The binder covers a largely hydrophobic surface of bacterioferritin, a bacterial iron-storage protein. The site is formed by neighbouring helices and an adjoining loop, with polar side chains scattered among the nonpolar ones. The binder is a 92-residue miniprotein. All structures and outcomes described here come from computation, and none is an experimental measurement.

Target sequence: MNRRVDPRTLGWLNRALSHEMCAVQQYLAQSVLARLWGDEALSRELHQECVEELSHAARLMERLILEGVAPGAGTLPPARLGREVPALLEADRALEINAVRLYEAALAHARKVGDTAAERLFAQLLEEEAEHVRELDRIGSPGTEDGHG

Starting binder sequence: DEETKKLAQLVIDLLKFALKQFGDEDNEEHRKLLIKLYKKAKKSGDENVLDVAIIALVRAFSGNPPDEDEFKDLFLNIFGFSEDEVDSVFSN

Predicted structure:
Amino acid sequence: MNRRVDPRTLGWLNRALSHEMCAVQQYLAQSVLARLWGDEALSRELHQECVEELSHAARLMERLILEGVAPGAGTLPPARLGREVPALLEADRALEINAVRLYEAALAHARKVGDTAAERLFAQLLEEEAEHVRELDRIGSPGTEDGHG
Amino acid sequence: DEETKKLAQLVIDLLKFALKQFGDEDNEEHRKLLIKLYKKAKKSGDENVLDVAIIALVRAFSGNPPDEDEFKDLFLNIFGFSEDEVDSVFSN
Repeated sequence: MNRRVDPRTLGWLNRALSHEMCAVQQYLAQSVLARLWGDEALSRELHQECVEELSHAARLMERLILEGVAPGAGTLPPARLGREVPALLEADRALEINAVRLYEAALAHARKVGDTAAERLFAQLLEEEAEHVRELDRIGSPGTEDGHG
Repeated sequence: DEETKKLAQLVIDLLKFALKQFGDEDNEEHRKLLIKLYKKAKKSGDENVLDVAIIALVRAFSGNPPDEDEFKDLFLNIFGFSEDEVDSVFSN
């Protein structure tokens, strides 16, 4: 009997891939913008976030391929860049909070249907995105001398 | 340098995968761009090549593949690359 993944789990995987590709695009564009502003430290941090989100996308694509589904992100919303650092960080925080909410819902579904492989994947991605939110909160926190010169 | 090597390997792996997925449709211009980026990414770890490849991958998997001229414009006019940087990435 061929085991088939729950169709809603495929839906969560596709939505997650769309989110991660949007994040990749946003962080890369922001890293270039920060470099143009002359803020090399922020540029490197944003580029590192881009790389992490790209690895998330790759893990999601691998799972879709294992289920016999061609990966596709669909139409992506435009990147949100921000005219200045606070607006940029606010856009990033919103992006990452949406990721946390997405992965919380995906994880809850994976548990409900007993898909342990999806459960492990979504739990790992959730923890990584929650760490991104904490990291952004540290960067944007008033009174952090090293966060914003 | 170790982080740059990890990024390059991730990008190269994703470019290989994209080339398998987009191998046969009316995407010939897109495929030519991905092949060019794959070859340049393998030849050098240049961050500009890797960054262009990342966006090309995003566009490919979102169903909005660019042609090379559109891509040059994007990197010159939106991402603020110099003409020399664009030439370095998109030359054969």

In the starting model, binder helix 1 lays Leu7, Leu10, Leu14 and Phe17 along the target from Val51 to Pro71. Binder helix 3 runs from target His47 past Leu28 and Met21 to the loop around Ala73, and helix 4 places Phe79 against target Ala29 and Val32. Each design is made from the current lead, initially this starting binder, and compared with it.

The first design carries E3V in binder helix 1, where Glu3 grazes target Gln48. Predicted affinity is lower, and the mutation is dropped. Valine makes the same marginal contact, so the interface does not explain the loss; the poorer fit of a β-branched residue in an exposed helix may contribute.

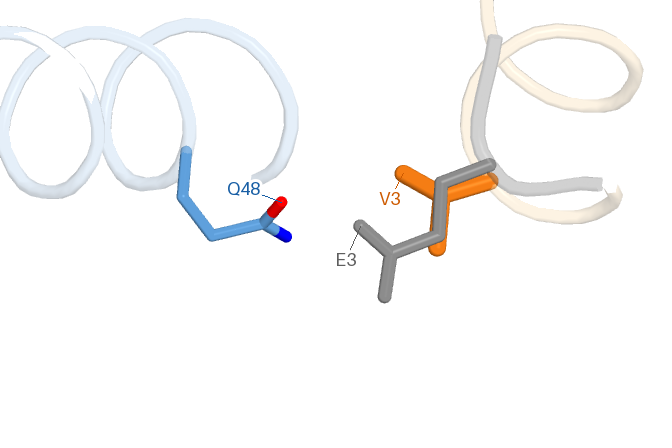
E3V beside target Gln48, with the old side chain in gray, the new one in orange and target residues in blue, as in all close-ups. These views use one predicted model apiece and draw its polar contacts as dashes; the text follows the consensus of the predictions, so the two can differ.

Q9E replaces Gln9, a helix 1 residue with no persistent contact with the target. The design ranks about level with the current lead, which stays in place. Glutamate also stays clear of the target, which probably explains why the added charge matters little.

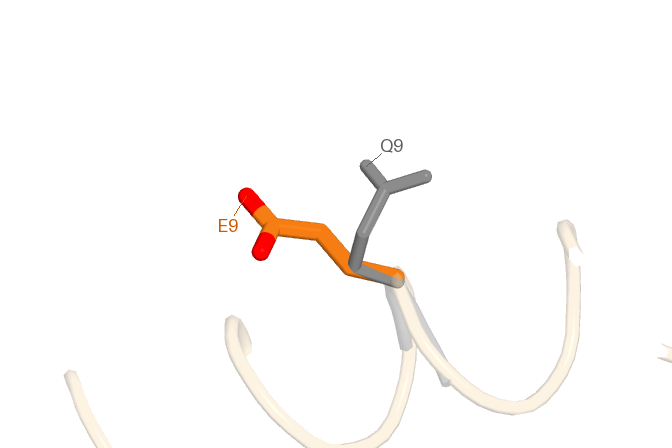
Q9E, with no target residue near enough to be drawn.

In helix 4, F79K exchanges the ring that rests on target Ala29 and Val32 for a lysine. This design comes out behind in the prediction and is set aside. Lys79 only brushes target Val32 and Leu36. A flexible, charged chain is probably a poor substitute for a flat aromatic face on this nonpolar patch.

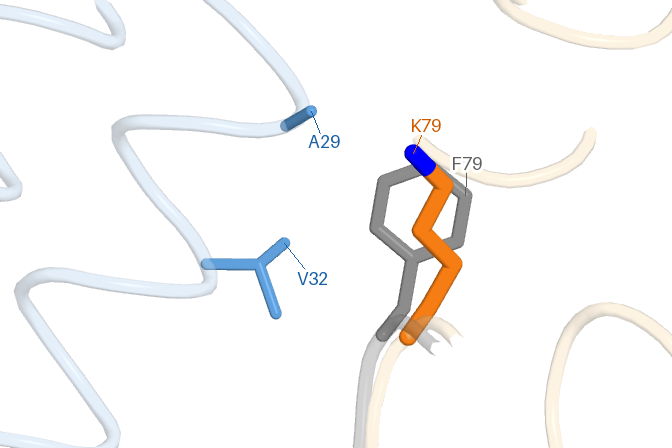
F79K with target Ala29 and Val32.

The next design combines V11I and F79L. Binder Val11 lightly contacts target Leu54 from helix 1, while Phe79 covers target Ala29 and Val32. Predicted affinity falls steeply, and neither mutation is kept. Ile11 retains the light contact, but Leu79 loses Ala29 and scarcely reaches Val32. Hydrophobicity alone may therefore be insufficient at position 79, although V11I could share responsibility.

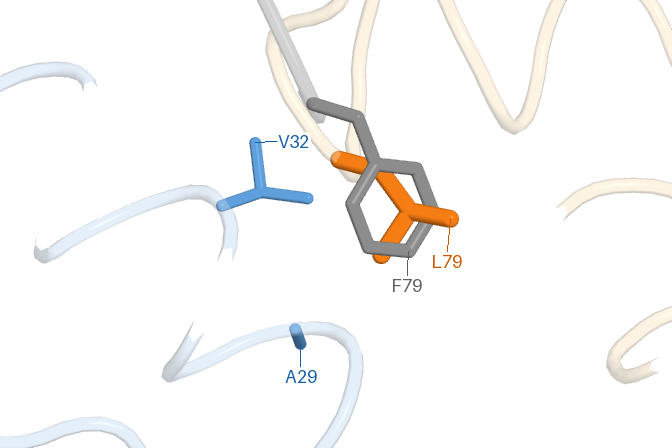
F79L with target Ala29 and Val32.

Q21V alters binder Gln21 in helix 1, which skims Ala70 and Pro71 in the target loop. Predicted affinity is essentially unchanged, and the current lead is retained. The shorter valine makes no lasting contact, suggesting that this peripheral touch contributes little in this design.

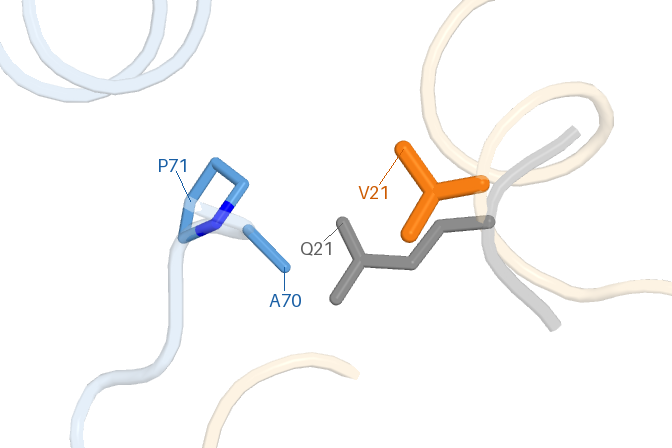
Q21V near target Ala70 and Pro71.

Binder Ile54, in helix 3, nestles against target Leu28, Cys50 and Leu54, and I54Q puts an amide in its place. The design ranks far worse and is discarded. The complex cannot be modelled reliably, so the new contacts are unknown. A likely cause is that glutamine would shed its water in a nonpolar hollow with few hydrogen-bond partners to compensate.

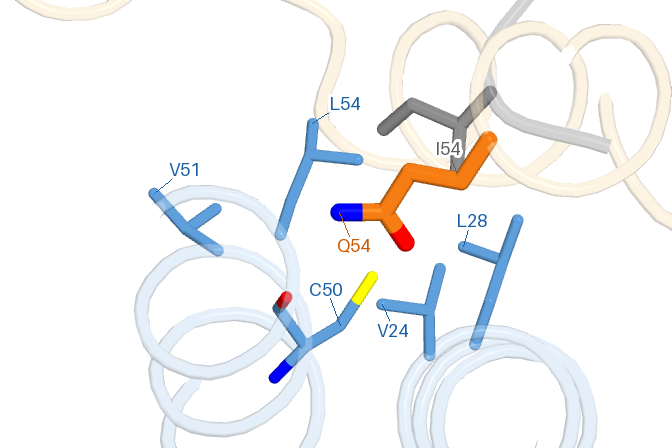
I54Q, laid onto the earlier design's pose, with target Val24, Leu28, Cys50, Val51 and Leu54.

L7N and I55H are introduced together. Leu7 of helix 1 leans on target Val51, and Ile55 of helix 3 on target Gln25 and Leu28. The prediction shows no appreciable difference, so the current lead stands. Asn7 still meets Val51, while His55 keeps Leu28 but loses Gln25. Both positions seem to accept polar side chains, at least in combination, perhaps because they remain partly exposed.

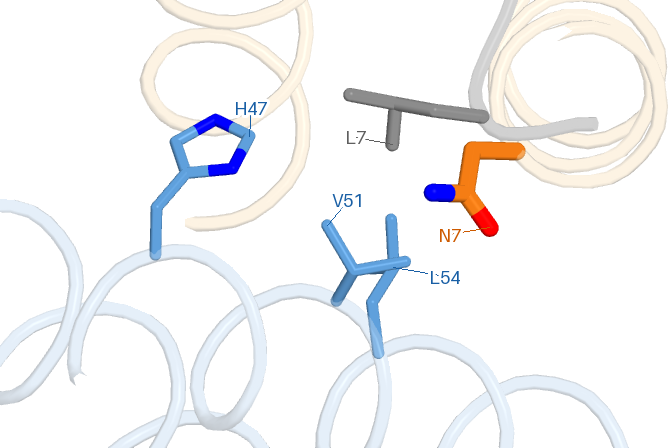
L7N with target His47, Val51 and Leu54.

D51Y and S62H both lie in helix 3. Binder Asp51 contacts target Leu28 and hydrogen-bonds to target His47, and binder Ser62 sits against target Leu76. The pair is expected to reduce affinity sharply and is not adopted. No dependable binding arrangement emerges. Tyrosine removes the carboxylate that pairs with His47, and histidine may crowd the target loop, but their effects cannot be separated.

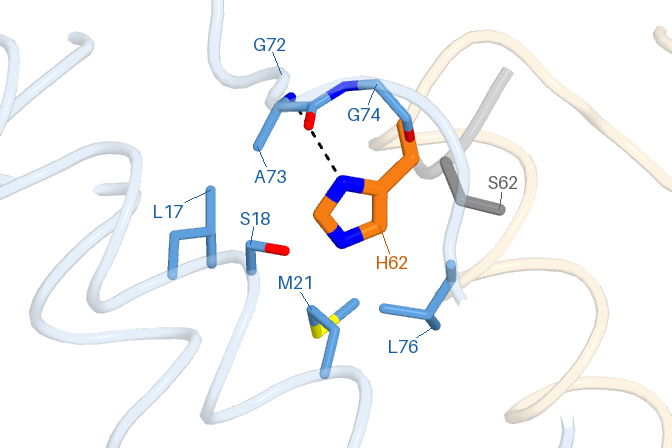
S62H with target Leu17, Ser18, Met21, Gly72, Ala73, Gly74 and Leu76.

Another design pairs L10I with F79Y. Binder Leu10 lies against target Leu54 and Ser55, and Phe79 against target Ala29 and Val32. It comes out about even in the prediction and does not displace the current lead. Both new residues keep their predecessors' partners. Tyrosine holds the patch that lysine and leucine largely let go, supporting the inference that position 79 suits an aromatic ring.

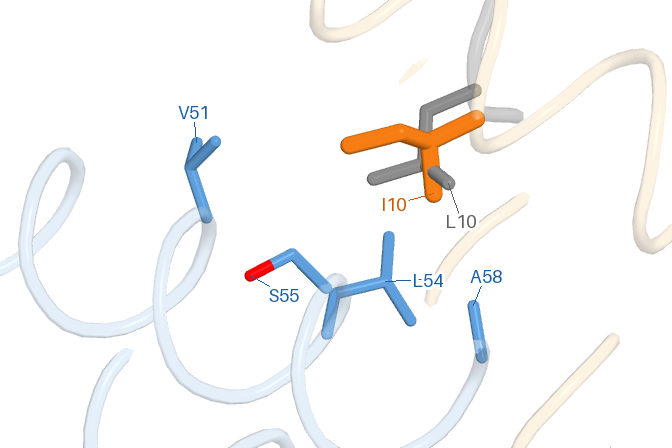
L10I with target Val51, Leu54, Ser55 and Ala58.

G23T, in a binder loop, is combined with I78T in helix 4. Neither Gly23 nor Ile78 engages the target consistently. Predicted affinity rises, and this design becomes the current lead, carrying both mutations forward. The threonines likewise stay off the target, and binder Val58 even loses its contact with target Gln25, so contacts do not account for the gain. An effect on the binder's own conformation is possible, but cannot be assigned to either mutation.

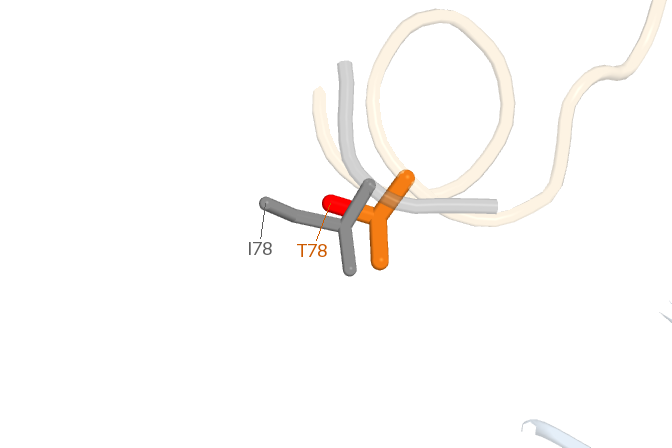
I78T, with no target residue within drawing distance.

E47Q removes a charge from helix 3. Binder Glu47, hydrogen-bonded to target His47 in the starting model, only grazes it in the current lead. The ranking hardly moves, and the mutation is not retained. Gln47 settles more closely against the histidine, with no evident benefit, and the charge appears dispensable.

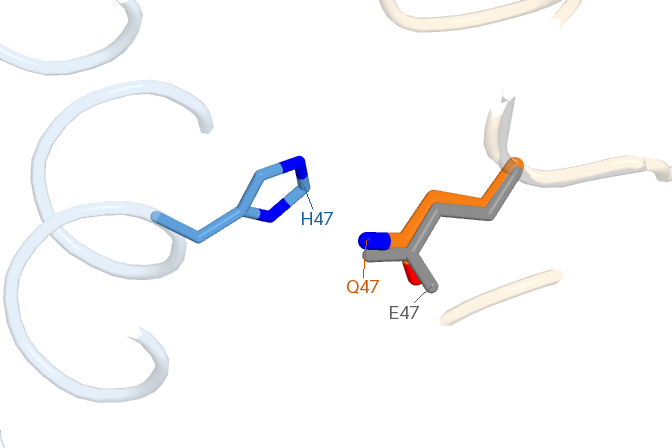
E47Q beside target His47.

L10W and V58W introduce tryptophans into helices 1 and 3. Binder Leu10 contacts target Leu54 and Ser55, while binder Val58 fits against target Met21 and Val24. Predicted affinity is much lower, and the design is rejected. Its placement on the target is uncertain. One or both indoles are probably too large for spaces that accommodate compact aliphatic side chains.

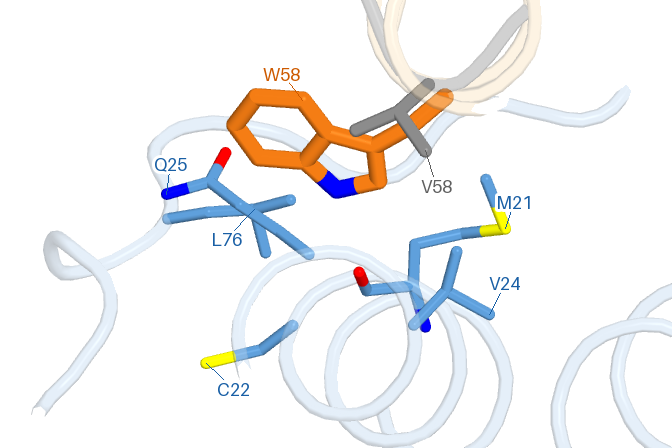
V58W with target Met21, Cys22, Val24, Gln25 and Leu76.

F61Q is tested with G80A. In helix 3, binder Phe61 lies among target Met21, Met61 and Pro71, and its backbone hydrogen-bonds to that of target Ala73. Binder Gly80, in a loop, just reaches target Val32 and Leu36. The design comes out far behind in the prediction and is dropped, yielding no trustworthy model of the complex. Glutamine plausibly suits the nonpolar pocket poorly, though alanine could also strain a turn that relies on glycine.

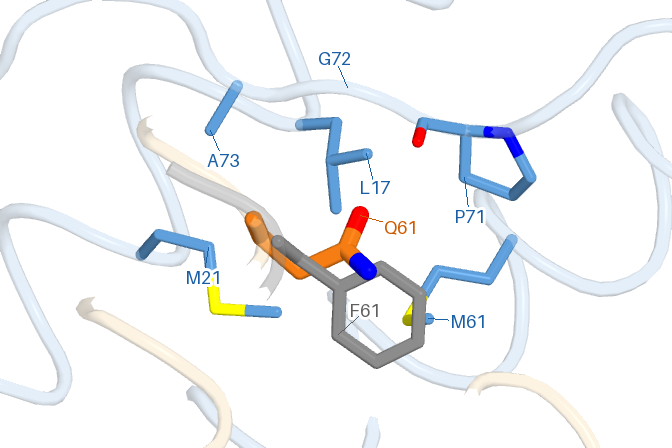
F61Q with target Leu17, Met21, Met61, Pro71, Gly72 and Ala73.

F61Y and F79I change both the binder ring in that pocket and the one on target Ala29 and Val32. Predicted affinity falls a long way, leaving the current lead in place. The binder shifts on the target. Tyr61 hydrogen-bonds to target Ser18 and contacts Leu17, Ser18, Met21, Pro71, Gly72 and Leu76, but loses target Met61 and the backbone bond to Ala73. Ile79 merely brushes target Arg35. The hydroxyl may draw the ring out of position, or the loss of the Phe79 ring may loosen the binder; the new hydrogen bond evidently does not compensate.

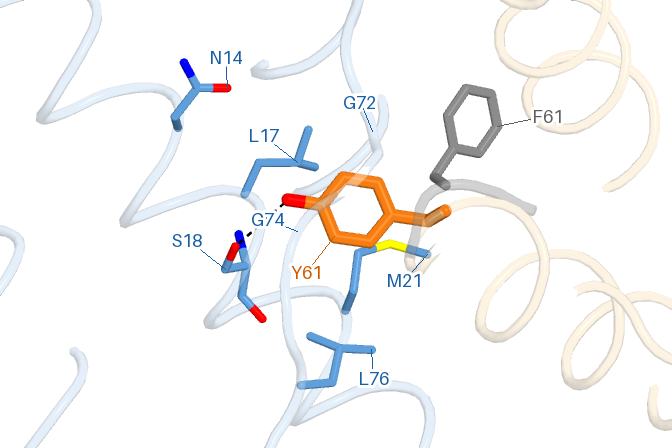
F61Y with target Asn14, Leu17, Ser18, Met21, Gly72, Gly74 and Leu76.

F61L alone replaces binder Phe61, the partner of target Met21, Met61, Pro71 and Ala73. It ranks much worse and is not kept. Leucine preserves both methionine contacts and the backbone hydrogen bond but no longer reaches Pro71. This single mutation isolates the position, and suggests that the pocket needs the size and flat shape of a phenyl ring as well as its hydrophobicity.

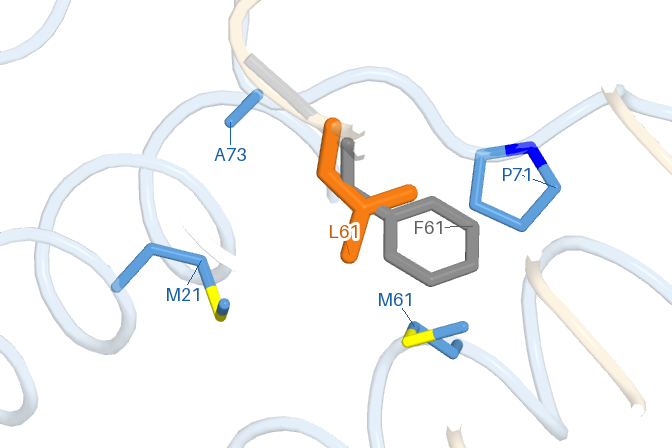
F61L with target Met21, Met61, Pro71 and Ala73.

F17I changes binder Phe17 in helix 1, which in the current lead rests on target Ile65 and Pro71. The mutation is expected to enhance affinity and is carried forward. Ile17 keeps Ile65 and gives up Pro71, while binder Val58 regains target Gln25. The smaller side chain may let the binder seat more comfortably, although the contacts alone do not establish this.

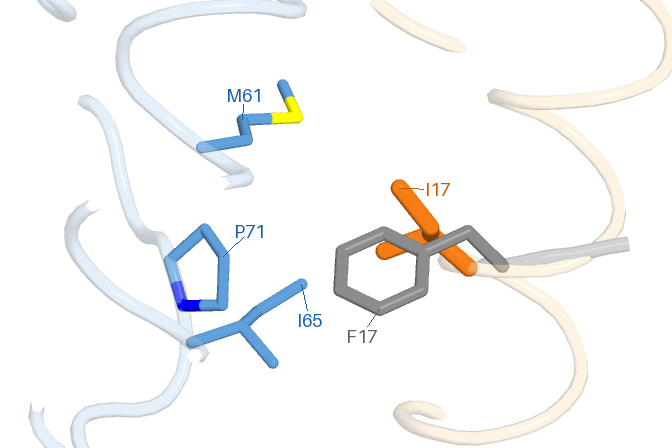
F17I with target Met61, Ile65 and Pro71.

This last design is the best overall. It carries F17I, G23T and I78T and ranks far better than the starting binder, with a confidently predicted interface. In its model, binder Gln21 also contacts target Ala70 and hydrogen-bonds to the backbone of Pro71.

Final binder sequence: DEETKKLAQLVIDLLKIALKQFTDEDNEEHRKLLIKLYKKAKKSGDENVLDVAIIALVRAFSGNPPDEDEFKDLFLNTFGFSEDEVDSVFSN

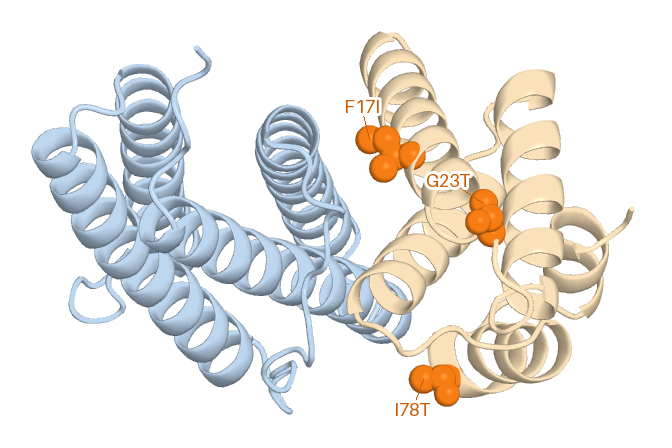
The whole final complex, with the target in pale blue, the binder in pale orange and side chains that differ from the start as orange spheres.

For this target, the predictions favor a closely fitted hydrophobic core. The clearest preferences are binder Phe61 among target Met21, Met61 and Pro71; nonpolar Ile54 against target Leu28, Cys50 and Leu54; and phenylalanine or probably tyrosine at binder position 79, over target Val32. Aliphatic residues at binder positions 10, 14 and 58 complete this surface, and isoleucine is preferred to phenylalanine at position 17, against target Ile65. Binder Asp51, hydrogen-bonded to target His47, and the small Ser62 are reasonable to retain, though they were only tested together. The two threonines are favored as a pair, while binder positions 7, 9, 21, 47 and 55 appear more permissive. The predictions argue against polar residues in the core, losing the rings at binder positions 61 and 79, adding bulk at 10 and 58 or at 51 and 62 together, and valine at position 3.